# Editing a nanobody against human CHCHD7

The starting design is a nanobody (VHH) of 123 residues, and it has no reliably modelled position on its target, human coiled-coil-helix-coiled-coil-helix domain-containing protein 7 (CHCHD7). All structures and binding effects described here are computed, not measured.

Target sequence: MPSVTQRLRDPDINPCLSESDASTRCLDENNYDRERCSTYFLRYKNCRRFWNSIVMQRRKNGVKPFMPTAAERDEILRAVGNMPY

Starting design: EVQLVESGGGLVQPGRSLTLSCAASGFTFSSYAMGWYRQAPGKQRELVAAIYSGSTLYADSVKGRFTISRDNAKNSIYLQMNSLRPEDTALYYCAKPEWHWADYFDELLMEYWGQGTQVTVSS

This is the structural model for those sequences.
Amino acid sequence: MPSVTQRLRDPDINPCLSESDASTRCLDENNYDRERCSTYFLRYKNCRRFWNSIVMQRRKNGVKPFMPTAAERDEILRAVGNMPY
Amino acid sequence: EVQLVESGGGLVQPGRSLTLSCAASGFTFSSYAMGWYRQAPGKQRELVAAIYSGSTLYADSVKGRFTISRDNAKNSIYLQMNSLRPEDTALYYCAKPEWHWADYFDELLMEYWGQGTQVTVSS
């Protein structure tokens, strides 16, 4: 079975790897002071909320793969106009 | 109001067993992934185990020794901890993500946390 770390680094499970990495980098740079990193955490959470809503729509409509591919994600973000997270 | 209440912690000798419980309220329990995390003094909080519809996931350090389970009728999850070691000493937390999406093992996505129950493994 894949490890927790392997699952979180899989872009087909976590489309928000850069936001996750930014959050982790902030913690490392700030001696794990979470309050100083709250903006990064919020951005990561909003990224995950956004893509989860897209996955739920695709599940409902039978569109596979449920998590959009990298190319599809680029198209979706372009269509939205402003970065949604 | 989402509430998560852990119980069952205590002081035990190495090699012994404990069962932790987490009682949940304020949401549709069966629809959500749930997880157990732990934090030792001076260390980062880490995932121990997670459970969602027919699937479980364990940290490598606890595989084969710990078992997560769920009772939807009691709105509870449990952590059976066998063959306990001193390095398992930590404050153990029950956690719930904000959404019912299955990415329940990422600590950064857990929105609701209990107060924690202390497990101390010492001779």

Residues are numbered sequentially along each chain, not by an antibody scheme. Each mutant is made from, and compared with, the best design so far, called the current lead.

## D103Y

The mutant D103Y is classed as affinity-reducing in the prediction. The edit replaces a small acidic side chain in the binder's third complementarity-determining region (CDR3) with a neutral aromatic one. Neither design can be placed reliably on the target, so contacts cannot explain the loss. The starting design remains the current lead.

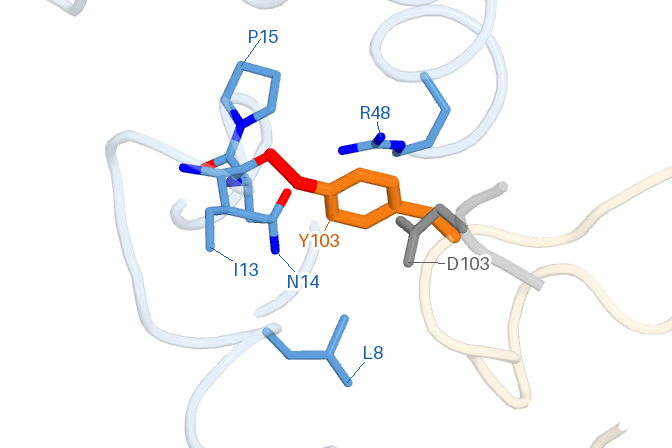
D103Y is shown with the old side chain in gray, the new one in orange and target residues, including Asn14, Pro15 and Arg48, in blue. The close-ups each come from a single predicted structure, whose polar contacts are dashed; the text counts only contacts that most of the models share.

## D106W

Relative to the current lead, D106W makes the nanobody a poorer predicted binder. Another CDR3 aspartate loses its charge, this time to a bulky indole ring. The binding geometry is uncertain both before and after, which leaves the cause open, and the edit is dropped.

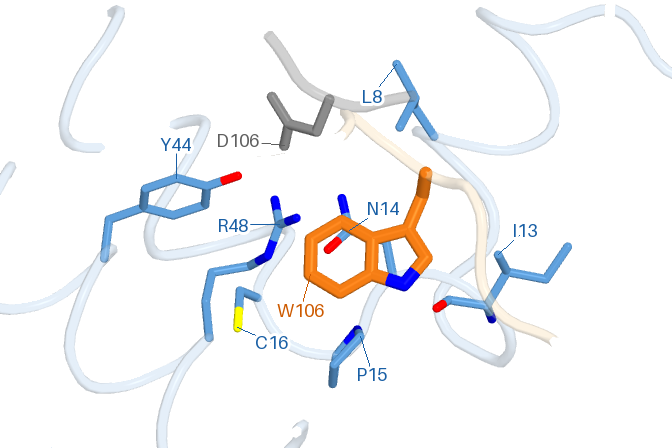
D106W is shown near target Leu8, Tyr44 and Arg48, with the old binder laid onto the new pose.

## W99Y and E111D

W99Y and E111D together may render the nanobody more potent at binding, according to the prediction. With these CDR3 edits, a defined complex emerges. Binder Tyr99 rests against target Arg49, and binder Asp111 forms a salt bridge with target Lys45.

Each edit keeps its chemical class, aromatic or acidic, while reducing size. The smaller side chains may fit this basic stretch of helix more easily, although neither can be credited separately. This mutant becomes the current lead.

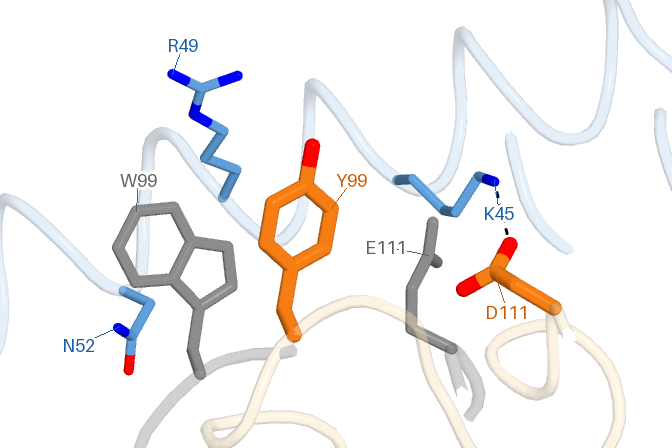
W99Y and E111D are shown with target Lys45, Arg49 and Asn52.

## Y99W and F105W

Taken as a pair, Y99W and F105W probably weaken predicted binding, though the result is uncertain. Binder Trp99 lies against target Arg49, as the tyrosine does. Further along CDR3, Phe105 contacts target Val4, Arg7 and Leu8, whereas Trp105 keeps only Arg7.

Elsewhere, binder Trp101 trades target Asn52 for Lys45, binder Arg45 meets target Arg34, and binder Asp103 pairs with target Arg7. The lost hydrophobic contacts may outweigh these gains. Neither edit is kept.

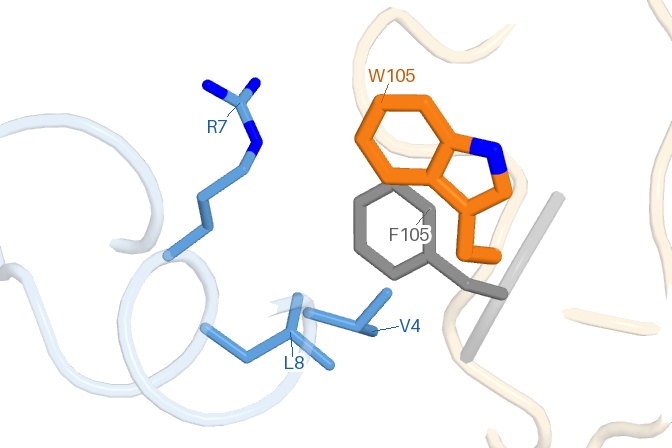
F105W is shown with target Val4, Arg7 and Leu8.

## D106S

With D106S, the nanobody is predicted to bind far less readily. In the current lead, binder Asp106 sits against target Leu8 and Tyr44, hydrogen-bonds to that tyrosine and forms a salt bridge with target Arg48. With serine, the complex is no longer well defined. Serine is shorter and uncharged, so it plausibly cannot sustain this network. Asp106 stays.

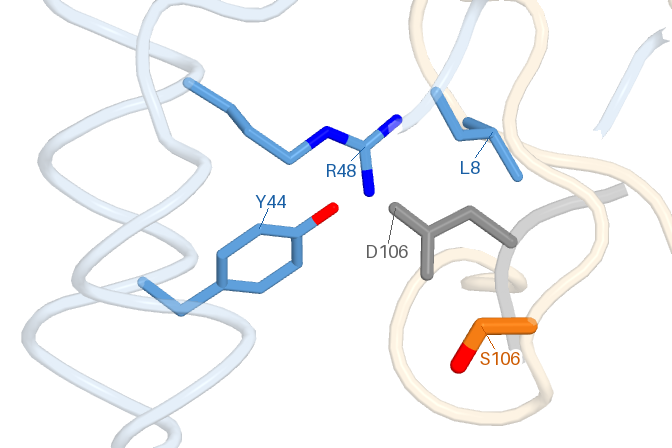
D106S is shown with target Leu8, Tyr44 and Arg48.

## D103T and L109G

The mutant carrying D103T and L109G is computed to be affinity-enhancing. Binder Asp103 gives up a salt bridge with target Arg48, and Thr103 instead hydrogen-bonds to target Asn14. Also in CDR3, the packing of Leu109 against target Tyr44 and Arg48 gives way to a backbone hydrogen bond between Gly109 and that arginine.

The nanobody shifts on the target. Its Tyr99 gains contacts with target Arg48 and Asn52, and its Trp101 gains target Pro15 while leaving Arg49. Binder Arg45 moves away from the like charge of target Arg34, and binder Asp106 loses its hydrogen bond to target Tyr44. Glycine's small size and flexibility may let the loop settle differently, but the two effects are not separated. Both edits pass into the current lead.

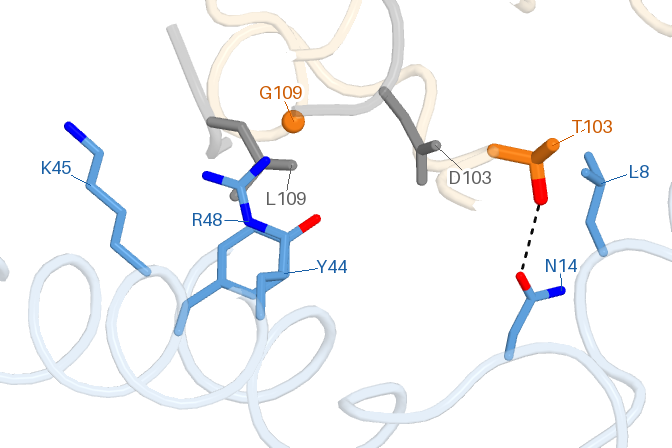
D103T and L109G are shown with target residues including Asn14, Tyr44 and Arg48.

## D106T and G109L

Relative to the current lead, D106T and G109L make a far poorer predicted binder. Before the edits, binder Asp106 only grazes target Ser20, Thr24 and Tyr44, while binder Gly109 has its backbone hydrogen bond to target Arg48. Afterwards, no dependable placement remains. Leucine may crowd the shifted loop, or the missing carboxylate may matter more than its light contacts suggest. Both edits are discarded.

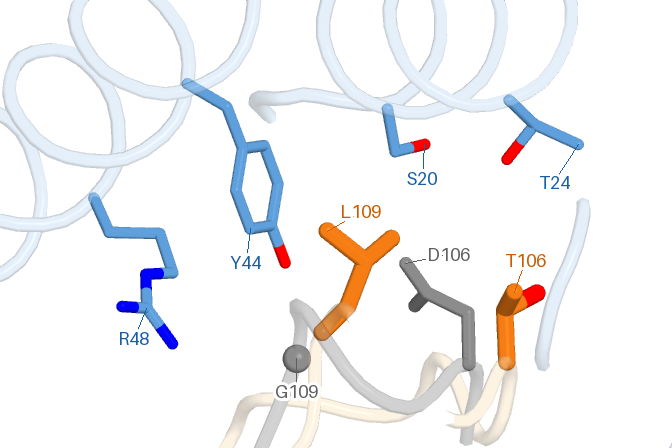
D106T and G109L are shown with target Ser20, Thr24, Tyr44 and Arg48.

## W101Y and G109L

W101Y and G109L are expected to render the nanobody much less potent at binding. In the current lead, CDR3 residue Trp101 spans target Pro15, Arg48, Asn52 and Met67 and hydrogen-bonds to the asparagine. The mutant has no settled arrangement on the target. Tyrosine may cover this broad patch less well, but the simultaneous loss of binder Gly109 could also be responsible. The current lead stands.

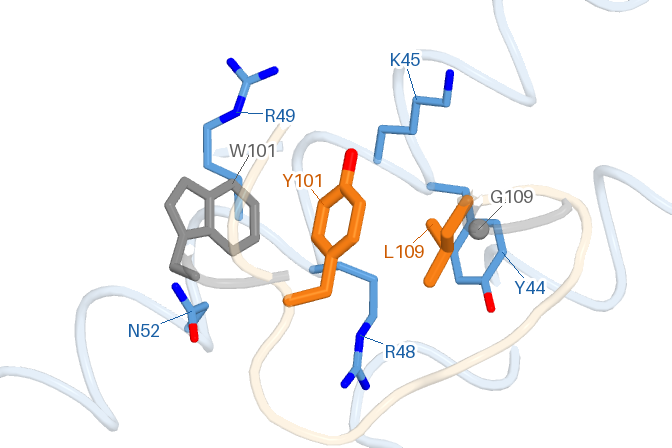
W101Y and G109L are shown near target Tyr44, Arg48 and Asn52, with the old binder laid onto the new pose.

## D106S and G109L

Taken together, D106S and G109L give a mutant modelled to bind far less tightly than the current lead. Its position is too uncertain to say what replaces the light contacts of binder Asp106 or the bond from binder Gly109 to target Arg48. D106S alone is already damaging in an earlier background, so leucine need not be the sole cause. Neither edit is carried forward.

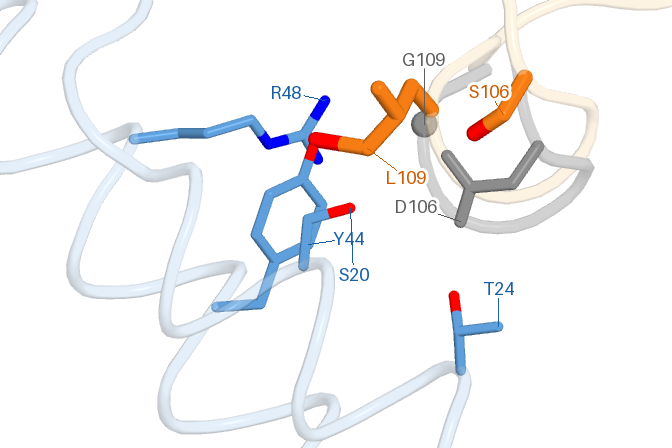
D106S and G109L are shown with target Ser20, Thr24, Tyr44 and Arg48.

## D106E and G109L

With D106E and G109L, the nanobody is predicted to bind much less readily. Glutamate preserves the charge at binder position 106 and adds one methylene, yet the complex again loses definition, and the current lead is retained.

Every mutant that restores Leu109 fares badly, which suggests that the shifted loop depends on glycine. This remains an inference, because G109L always comes with another edit.

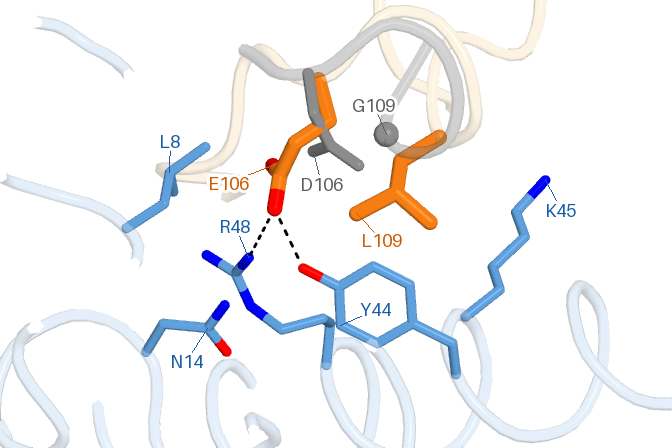
D106E and G109L are shown near target Tyr44, Lys45 and Arg48, with the old binder laid onto the new pose.

## H100D

The mutant H100D is classed as strongly affinity-enhancing in the prediction. His100, in the binder's CDR3, only brushes target Arg59, whereas Asp100 forms a salt bridge with it. The backbone hydrogen bond to target Arg48 also passes from binder Gly109 to Leu108. Turning a marginal contact into a complementary charge pair is the likely source of the gain. This mutant becomes the current lead.

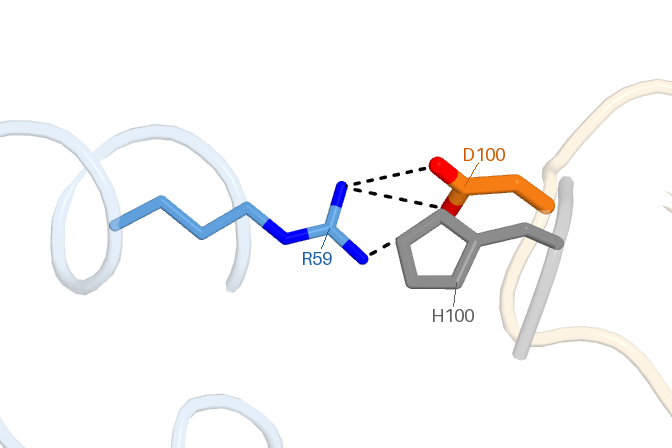
H100D is shown with target Arg59.

## Y99H

Relative to the current lead, Y99H makes a far poorer binder in the model. Binder Tyr99 lies against target Arg48, Arg49 and Asn52. His99 instead hydrogen-bonds to target Ser20, with the nanobody sitting in a different pose. The smaller, more polar ring apparently fails to supply the packing that holds the original arrangement. Tyr99 is kept.

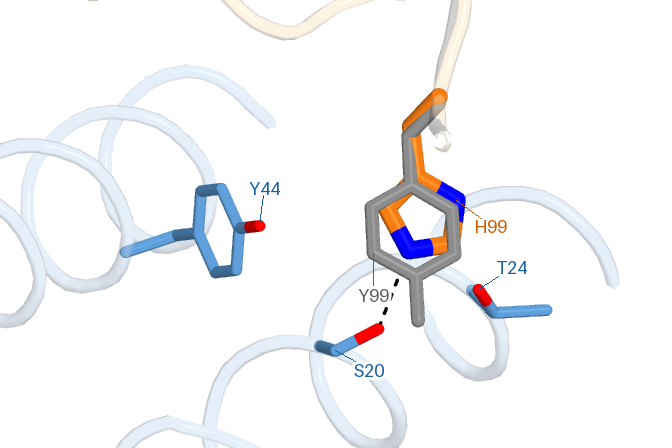
Y99H is shown with target Ser20, Thr24 and Tyr44, with the old binder laid onto the new pose.

## Y52I

Y52I is expected to leave the nanobody about equally potent at binding. Tyr52, in the binder's CDR2, touches target Val4 and Leu8, while Ile52 keeps only Leu8. A salt bridge between binder Glu107 and target Arg34 also disappears. Isoleucine may preserve enough hydrophobic contact here, but it brings no advantage and is not adopted.

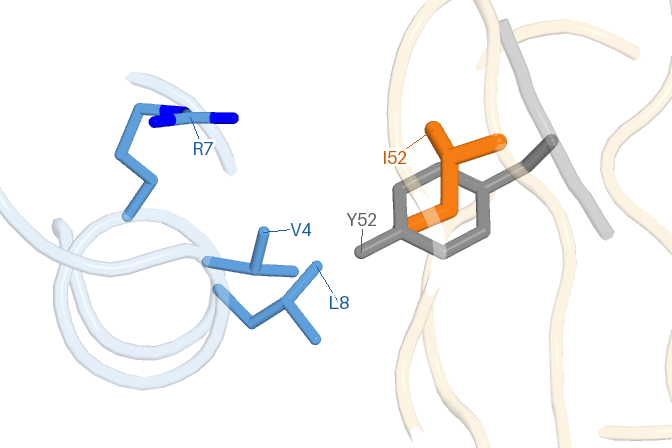
Y52I is shown with target Val4, Arg7 and Leu8.

## Y104V

Taken alone, Y104V is predicted to bind less tightly than the current lead. CDR3 residue Tyr104 fits against target Asn14, Cys16, Tyr44 and Arg48 and hydrogen-bonds to the Cys16 backbone. Valine retains only Asn14, and binder Leu108 loses its backbone hydrogen bond to target Arg48. Valine's short reach and lack of a hydroxyl probably explain the loss. The edit is dropped.

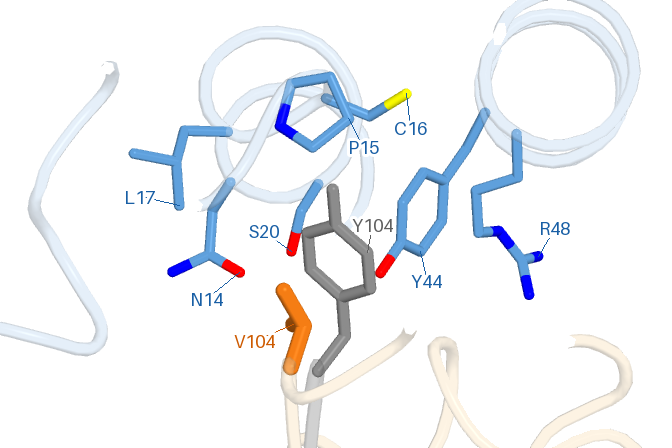
Y104V is shown with target residues including Asn14, Cys16, Tyr44 and Arg48.

## W99Y, H100D, D103T, L109G and E111D together

The best design overall carries these five CDR3 edits. Its predicted binding is far better than that of the starting design, and its interface is modelled with confidence.

Final design: EVQLVESGGGLVQPGRSLTLSCAASGFTFSSYAMGWYRQAPGKQRELVAAIYSGSTLYADSVKGRFTISRDNAKNSIYLQMNSLRPEDTALYYCAKPEYDWATYFDELGMDYWGQGTQVTVSS

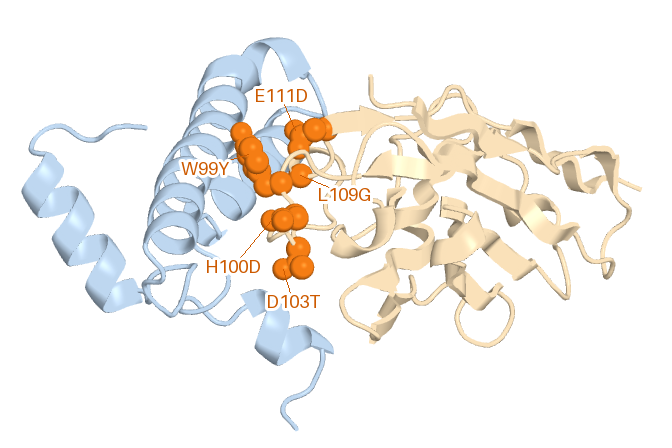
The final complex is shown with the target in pale blue, the binder in pale orange and the side chains that differ from the start as orange spheres.

## What CHCHD7 wants from a binder

The predictions favor a CDR3 that offers acidic side chains to the target's arginines. Binder Asp100 pairs with target Arg59, the clearest single gain, while binder Asp111 and Glu107 pair with target Arg48 and Arg34, respectively. Aspartate is also preferred at binder position 106, where it finally hydrogen-bonds to target Ser20 and Tyr44.

Large aromatic side chains provide much of the modelled packing. Binder Tyr99, Trp101 and Tyr104 all meet target Arg48, and binder Leu108 adds contact with target Ser23, Phe41 and Tyr44. Binder Phe105 and Tyr52 cover target Leu8, with isoleucine tolerated at position 52. A small polar Thr103 and a flexible Gly109 are favored as a pair.

The predictions argue against shrinking binder Tyr99 or Tyr104, replacing Asp106, and restoring leucine at position 109 in the combinations tried. With less certainty, they also disfavor placing tryptophan at both 99 and 105.